Client: The target is a DUF4258 domain-containing protein. Where does the starting nanobody sit on it?

Target sequence: MTSDKILEQVREAAAKRLLFLPHTIGQMSRGDRMMTTTEIETVVMTGELIESYPEDVRGQSCLILGFGENSRPIHVVCAPKDEYLAIITAYLPDPSKWSSNFRRRR

Starting nanobody: EVQLVESGGGVVQPGGSLRLSCAASGFTIGNYPMYWYRQAAGIERELIASIYLGDNTYYVDSVKGRFTISRDNSENTMYLQMNSLRAEDTGLYYCAKYTSSLRGGVIDRLLAEYWGQGTLVTVSS

Modelled complex:
């Protein structure tokens, strides 16, 4: 299974339905983040796949880098399902833990 | 009130070009993701192109490289430039806007809140 395949699955699922898990909604609403659903949609539909998590029982998931309002970097962890894209978590990448372009872990 | 009006459809030969317009009123088009869908006879509407924040774009594989979505915020209008048209591009073309509100944690992309009336594109030999 190539990285191109999971990203295609992500986009196909997101075109049907997005499901934001309760944890994700809480993380998006933090006062130091205030991430919008429009930003999350932008990331999953147009962003770059930077990690894959091909797990058997929990389903395949991946980490996507994109940019939101004012070009701020956003990481989204999501899992494509048959009828929806599960948005598992979203955050502003911490520069102490990520490279300056936010594509690699330090 | 939100309205979307598509125009620019017509009859064209294979290999030809058309430019579709989606004039928006009741909201500022540049502040929201916007979408083009098409519907061939007997088939459900399908997403073909979308434009997001920062004018980032998405295209399905069947139109990538041939179609270009864009918008002009001063005219509050979105466009779809269609080049190298093929018979399978025949259909009714809609622009769409979704609500940004979550309902039980869900955004349902199959149930757009606002659609235009559609503009017909016929690609015929």
């Amino acid at each position: 299974m190539t990285s191109d395949k999971i990203l295609e699955q992500v986009r196909e699922a997101a075109a049907k339905r997005l499901l934001f898990l309760p944890h994700t909604i809480g993380q998006m609403s933090r006062g130091d983040r205030m991430m919008t659903t429009t930003e999350i949609e932008t990331v999953v539909m147009t962003g770059e796949l930077i990690e894959s998590y091909p797990e058997d029982v929990r389903g395949q998931s991946c980490l996507i880098l994109g940019f939101g309002e004012n070009s701020r970097p956003i990481h989204v962890v999501c899992a494509p399902k048959d009828e929806y894209l599960a948005i598992i978590t979203a955050y502003l990448p911490d520069p102490s833990k990520w490279s300056s372009n936010f594509r690699r872990r330090r | 009130e939100v309205q979307l009006v598509e125009s620019g459809g017509g009859v064209v030969q294979p290999g030809g070009s058309l430019r579709l317009s989606c004039a928006a009123s009741g909201f500022t088009i540049g502040n929201y993701p916007m979408y083009w869908y098409r519907q061939a006879a007997g088939i459900e509407r399908e997403l073909i192109a979308s434009i997001y924040l920062g004018d980032n774009t998405y295209y399905v594989d069947s139109v990538k490289g041939r179609f270009t979505i864009s918008r002009d915020n001063s005219e509050n209008t979105m466009y779809l430039q269609m080049n190298s048209l093929r018979a399978e591009d025949t259909g009714l073309y809609y622009c769409a806007k979704y609500t940004s509100s979550l309902r039980g944690g869900v955004i349902d992309r199959l149930l757009a809140e606002y659609w235009g009336q559609g503009t017909l594109v016929t690609v015929s030999s």

Consultant: The site combines helices with an exposed strand. The binder's CDR1 and CDR2 cover the helical face from target Thr38 to Thr46, while CDR3 pairs with the target backbone from Lys16 to Phe20. All structures and outcomes here come from computation, not measurement. Numbering runs sequentially along each chain, without an antibody scheme.

Client: What happens on changing binder valine 106 to isoleucine and leucine 110 to arginine?

Consultant: Predicted affinity is about the same, so the starting nanobody remains the working design. Position 106 shifts from target Arg17 to Leu19. Leu110 only grazes target Lys16, whereas Arg110 puts a positive charge near the similarly charged target Arg17.

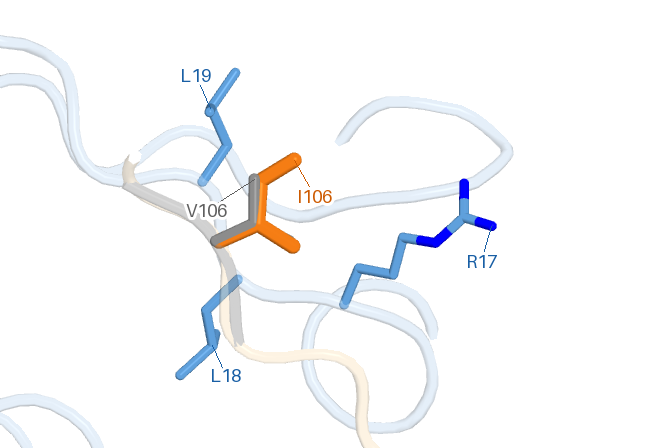
Valine 106 to isoleucine, with the old side chain gray, the new one orange, and target Arg17, Leu18 and Leu19 blue. Only one of the repeated predictions is pictured each time, with dashes for its possible hydrogen bonds; only those that persist from model to model count as bonds in the text.

Client: And tyrosine 52 to isoleucine, in CDR2?

Consultant: That is predicted to diminish binding. The tyrosine lies across target Glu41, Thr42, Met45 and Thr46, while the variant cannot be placed reliably. A smaller, branched side chain probably cannot cover that surface.

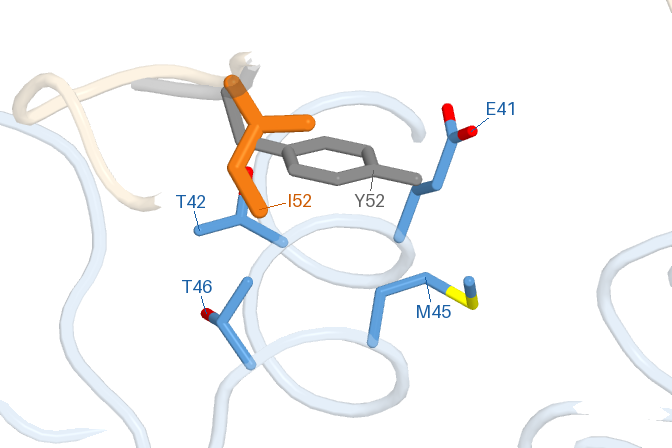
Tyrosine 52 to isoleucine, overlaid on the earlier pose beside target Glu41, Thr42, Met45 and Thr46.

Client: How about tyrosine 58 to tryptophan, also in CDR2?

Consultant: It scores level with the working design and is not kept. The larger ring retains target Arg11 and Met45 and reaches Ala15, but binder Leu53 loses target Glu39.

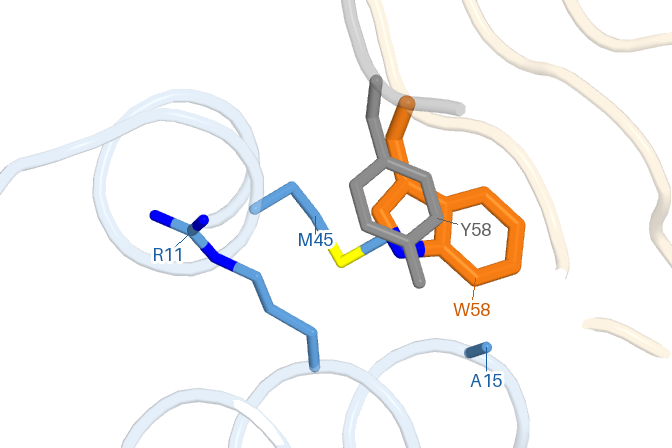
Tyrosine 58 to tryptophan, with target Arg11, Ala15 and Met45.

Client: What does aspartate 108 to glutamine do in CDR3?

Consultant: The predicted effect is neutral. The salt bridge to target Arg17 disappears, leaving glutamine just brushing Arg17 and Leu18, and binder Val106 also leaves that arginine. The charge pair seems to contribute little.

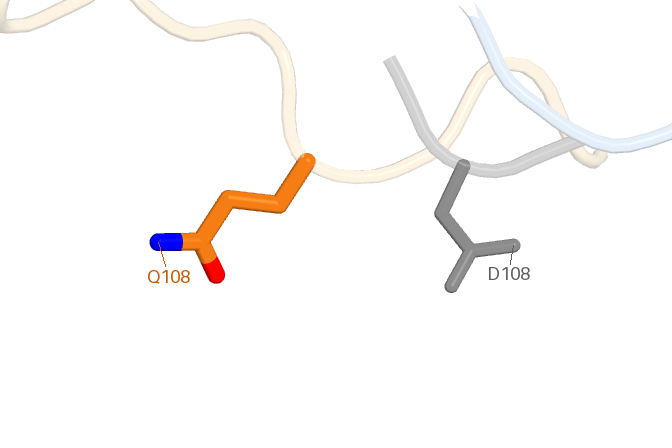
Aspartate 108 to glutamine, with the old binder overlaid on the new pose.

Client: Suppose we change binder asparagine 56 to leucine and serine 100 to glutamine?

Consultant: The pair is predicted to boost binding, and both enter the working design. Leu56 rests on target Thr46 as asparagine does, perhaps suiting its methyl group better. Gln100 keeps the backbone hydrogen bond to target Thr37 and adds a hydrogen bond to Thr38, although binder Val106 loses target Arg17. Neither substitution can take sole credit.

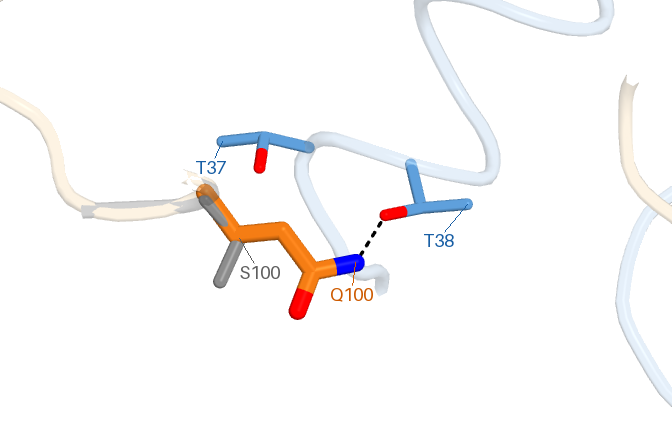
Serine 100 to glutamine, with target Thr37 and Thr38.

Client: What about returning glutamine 100 to serine while changing isoleucine 107 to tyrosine, both in CDR3?

Consultant: Predicted affinity is lower. The hydrogen bond to target Thr38 goes. Tyr107 stays on target Leu18 and hydrogen-bonds to Glu41, but gives up packing against Phe20 and Thr37. Either substitution could be responsible.

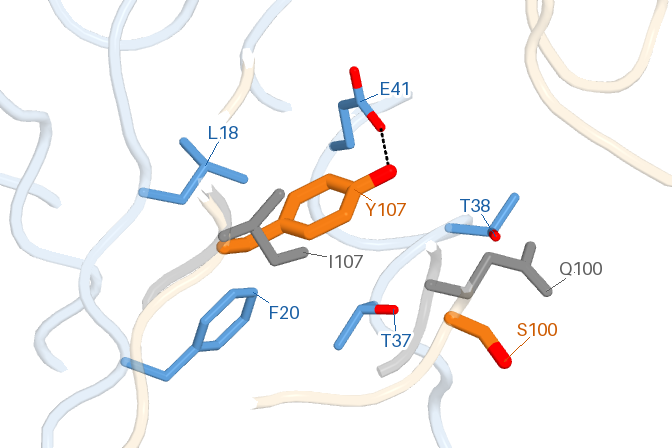
Isoleucine 107 to tyrosine and glutamine 100 to serine, with target Leu18, Phe20, Thr37, Thr38 and Glu41.

Client: And binder tyrosine 52 to phenylalanine?

Consultant: This design scores below the working design. Tyrosine's fit against the target helix gives way to an uncertain pose. Only the hydroxyl is removed, which suggests it matters, though the contacts do not show why.

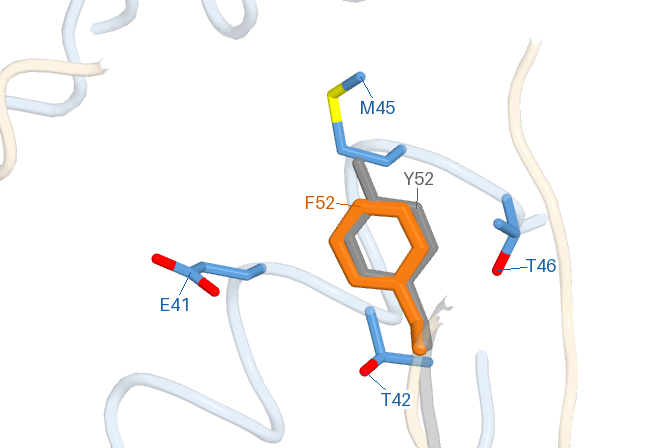
Tyrosine 52 to phenylalanine, with target Glu41, Thr42, Met45 and Thr46.

Client: How do glycine 105 to threonine and aspartate 108 to tyrosine fare in CDR3?

Consultant: Their predicted effect is negative. Position 105 trades its backbone hydrogen bond with target Phe20 for contact with Pro22, and position 108 leaves target Arg17 for Leu19. Binder Val106 and Ile107 pick up target Leu19 and Ile25 respectively, but binder Gln100 and Leu102 both lose target Thr37, and Leu102 also loses target Phe20. The loop seems to shift, possibly because it needs glycine's flexibility.

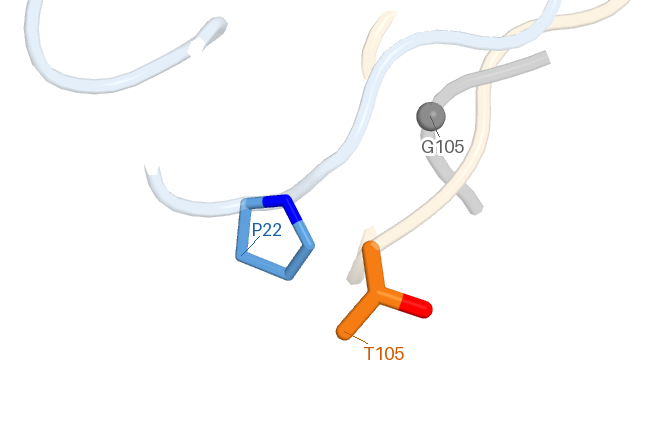
Glycine 105 to threonine near target Pro22, with the old binder overlaid on the new pose.

Client: What of binder glutamine 100 to tyrosine with arginine 109 to tyrosine?

Consultant: Predicted affinity is far lower. In the working design, Gln100 bonds to target Thr37 and Thr38, while Arg109 lies against target Ala15, pairs with the Lys16 backbone and forms a salt bridge with Glu41. The variant has no dependable pose. Losing that salt bridge is a plausible cause, but neither substitution is tested alone.

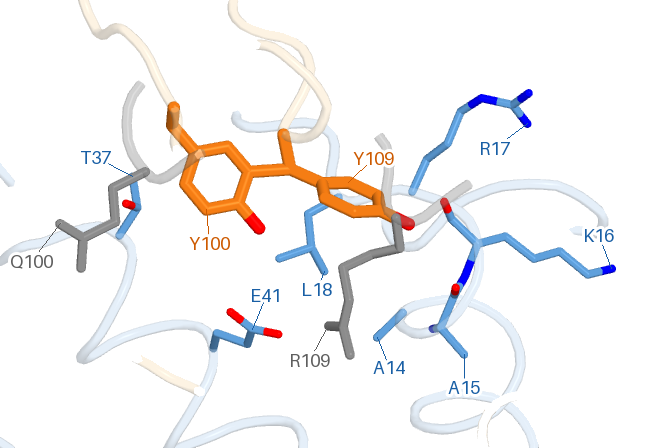
Arginine 109 to tyrosine and glutamine 100 to tyrosine, overlaid on the earlier pose near target Ala15, Lys16, Thr37 and Glu41.

Client: And leucine 111 to asparagine, further along CDR3?

Consultant: It scores above the working design and is carried forward. Neither residue touches the target consistently. Elsewhere, binder Leu53 gains target Thr42, and target Arg17 regains binder Val106 while losing binder Asp108, salt bridge included. The contacts offer no clear explanation, though a polar residue might let the loop settle differently.

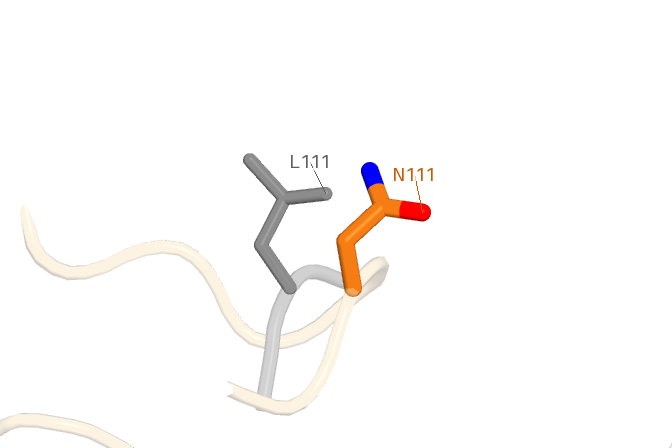
Leucine 111 to asparagine, with no target residue near enough to draw.

Client: What follows from binder isoleucine 107 to leucine?

Consultant: This is predicted to boost binding greatly, and it joins the working design. Leu107 keeps the backbone pairing with target Leu18 and the contact with Phe20, and now packs against Leu18 instead of Thr37. Moving the branch one carbon outward probably fits these hydrophobic residues better without adding bulk.

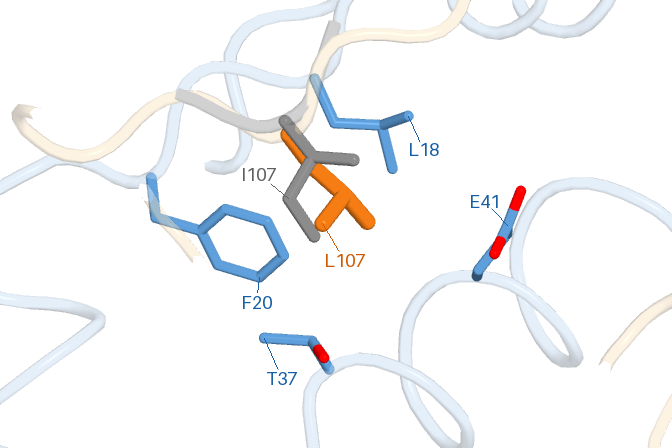
Isoleucine 107 to leucine, with target Leu18, Phe20, Thr37 and Glu41.

Client: And leucine 102 to tyrosine, in the same loop?

Consultant: The predicted effect is strongly negative. Leucine nestles among target Phe20, Ile25 and Thr37. Tyrosine loses Phe20, and binder Leu107 loses its packing on target Leu18. The bigger, more polar ring may disturb the patch both leucines share.

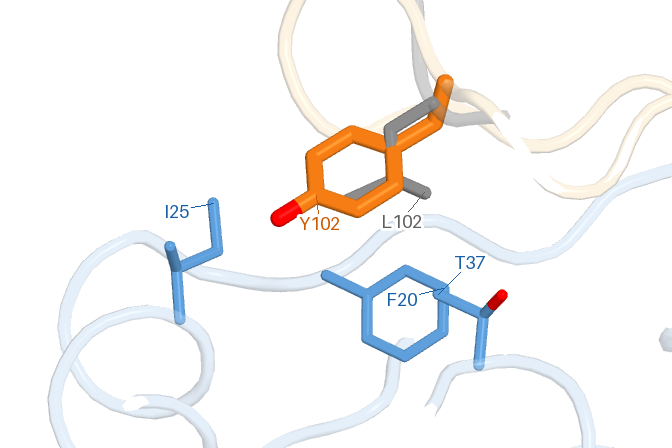
Leucine 102 to tyrosine, with target Phe20, Ile25 and Thr37.

Client: How does binder leucine 110 to aspartate compare?

Consultant: It scores below the working design. Aspartate preserves the backbone bond and packing with target Lys16 and adds a salt bridge to Arg17, so the contacts do not explain the drop. Stripping water from the charges may cost more than pairing them returns.

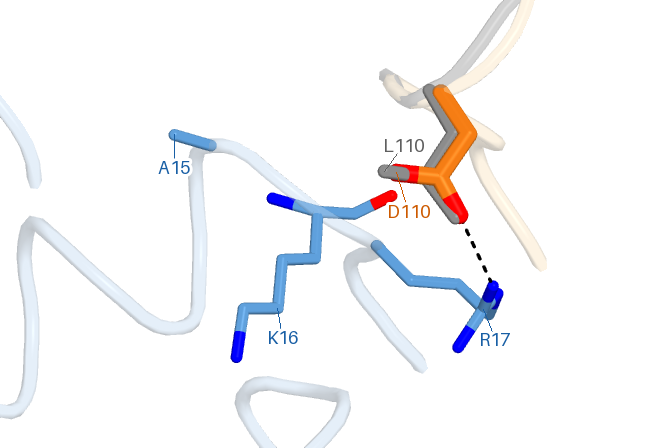
Leucine 110 to aspartate, with target Ala15, Lys16 and Arg17.

Client: What about binder tyrosine 52 to arginine?

Consultant: That is predicted to diminish binding sharply. No trustworthy pose replaces the ring's packing on the helix. Although target Glu41 is nearby, a flexible positive side chain apparently cannot stand in for tyrosine.

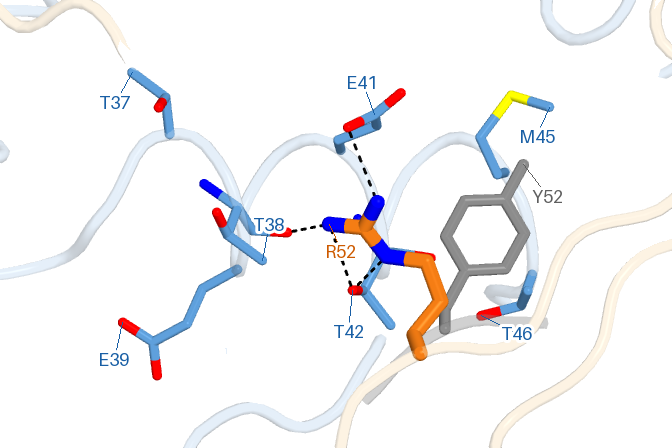
Tyrosine 52 to arginine, overlaid on the earlier pose near target Glu41, Thr42, Met45 and Thr46.

Client: And binder valine 106 to tyrosine?

Consultant: Predicted affinity hardly moves, so valine stays. The ring keeps target Arg17 and extends to Leu19 and Tyr84, showing that extra contact need not improve a design.

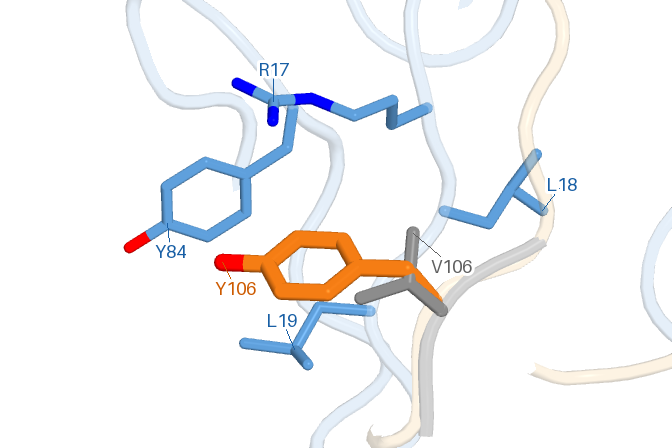
Valine 106 to tyrosine, with target Arg17, Leu18, Leu19 and Tyr84.

Client: What does binder tyrosine 58 to tryptophan do in the present working design?

Consultant: Here the predicted effect is negative. Tryptophan touches target Arg11 and Met45, as tyrosine does, without reaching Ala15, and binder Leu107 loses its packing on target Leu18. A substitution that is neutral in one background can be costly in another.

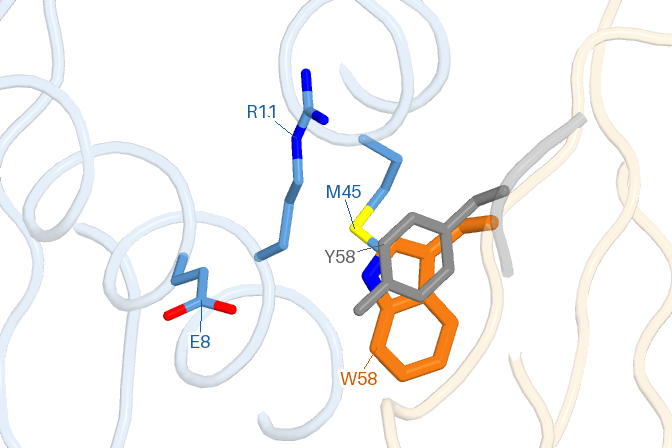
Tyrosine 58 to tryptophan, with target Glu8, Arg11 and Met45.

Client: And leucine 56 to arginine, in CDR2?

Consultant: It scores about the same, and leucine stays. Arginine keeps target Thr46 and also reaches Phe67, its long carbon chain perhaps doing leucine's job.

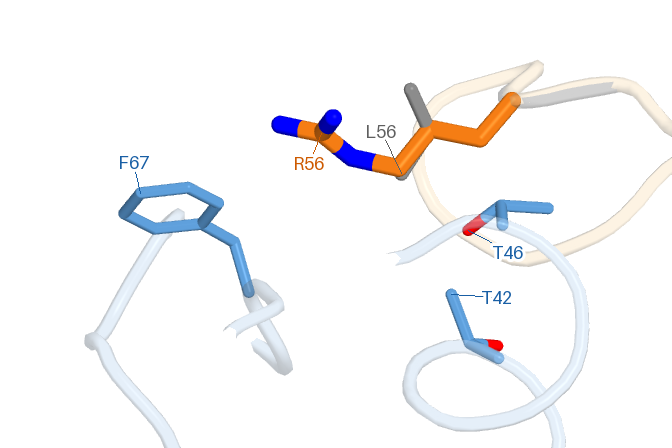
Leucine 56 to arginine, with target Thr42, Thr46 and Phe67.

Client: Which design is best overall?

Consultant: The one combining asparagine 56 to leucine, serine 100 to glutamine, isoleucine 107 to leucine and leucine 111 to asparagine. Its predicted affinity is far higher than the starting nanobody's, and its interface is modelled with confidence.

Final sequence: EVQLVESGGGVVQPGGSLRLSCAASGFTIGNYPMYWYRQAAGIERELIASIYLGDLTYYVDSVKGRFTISRDNSENTMYLQMNSLRAEDTGLYYCAKYTQSLRGGVLDRLNAEYWGQGTLVTVSS

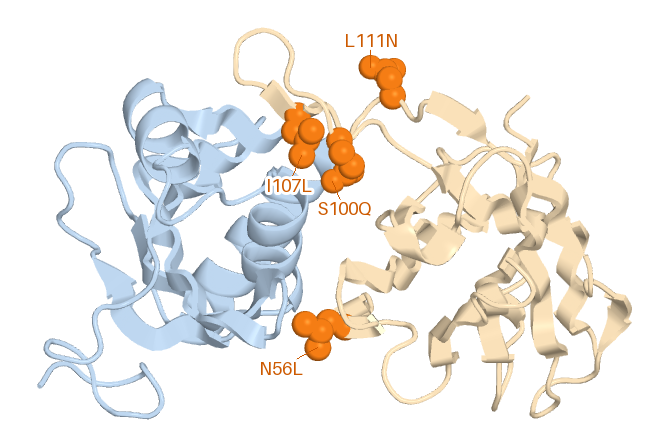
The whole final complex, with the target pale blue, the binder pale orange and the side chains that differ from the start as orange spheres.

Client: So what does this target want from a binder?

Consultant: The predictions favor a CDR3 whose backbone pairs with target Lys16, Leu18 and Phe20, with leucines at binder positions 102 and 107 covering the hydrophobic patch around that phenylalanine. On the helical face, they favor tyrosine at binder positions 52 and 58, with binder Tyr35 and Arg109 bonding to target Glu41. Binder Leu56 and Gln100 are supported as a pair, and polar Asn111 is preferred to leucine. Binder positions 56 and 106 tolerate some variety.

The predictions argue against replacing binder Tyr52 or putting tyrosine at 102 and, less certainly because those substitutions come in pairs, against disturbing Gly105 or Arg109. Salt bridges to target Arg17 show no predicted benefit, whereas a closely fitting hydrophobic side chain beside target Leu18 and Phe20 does.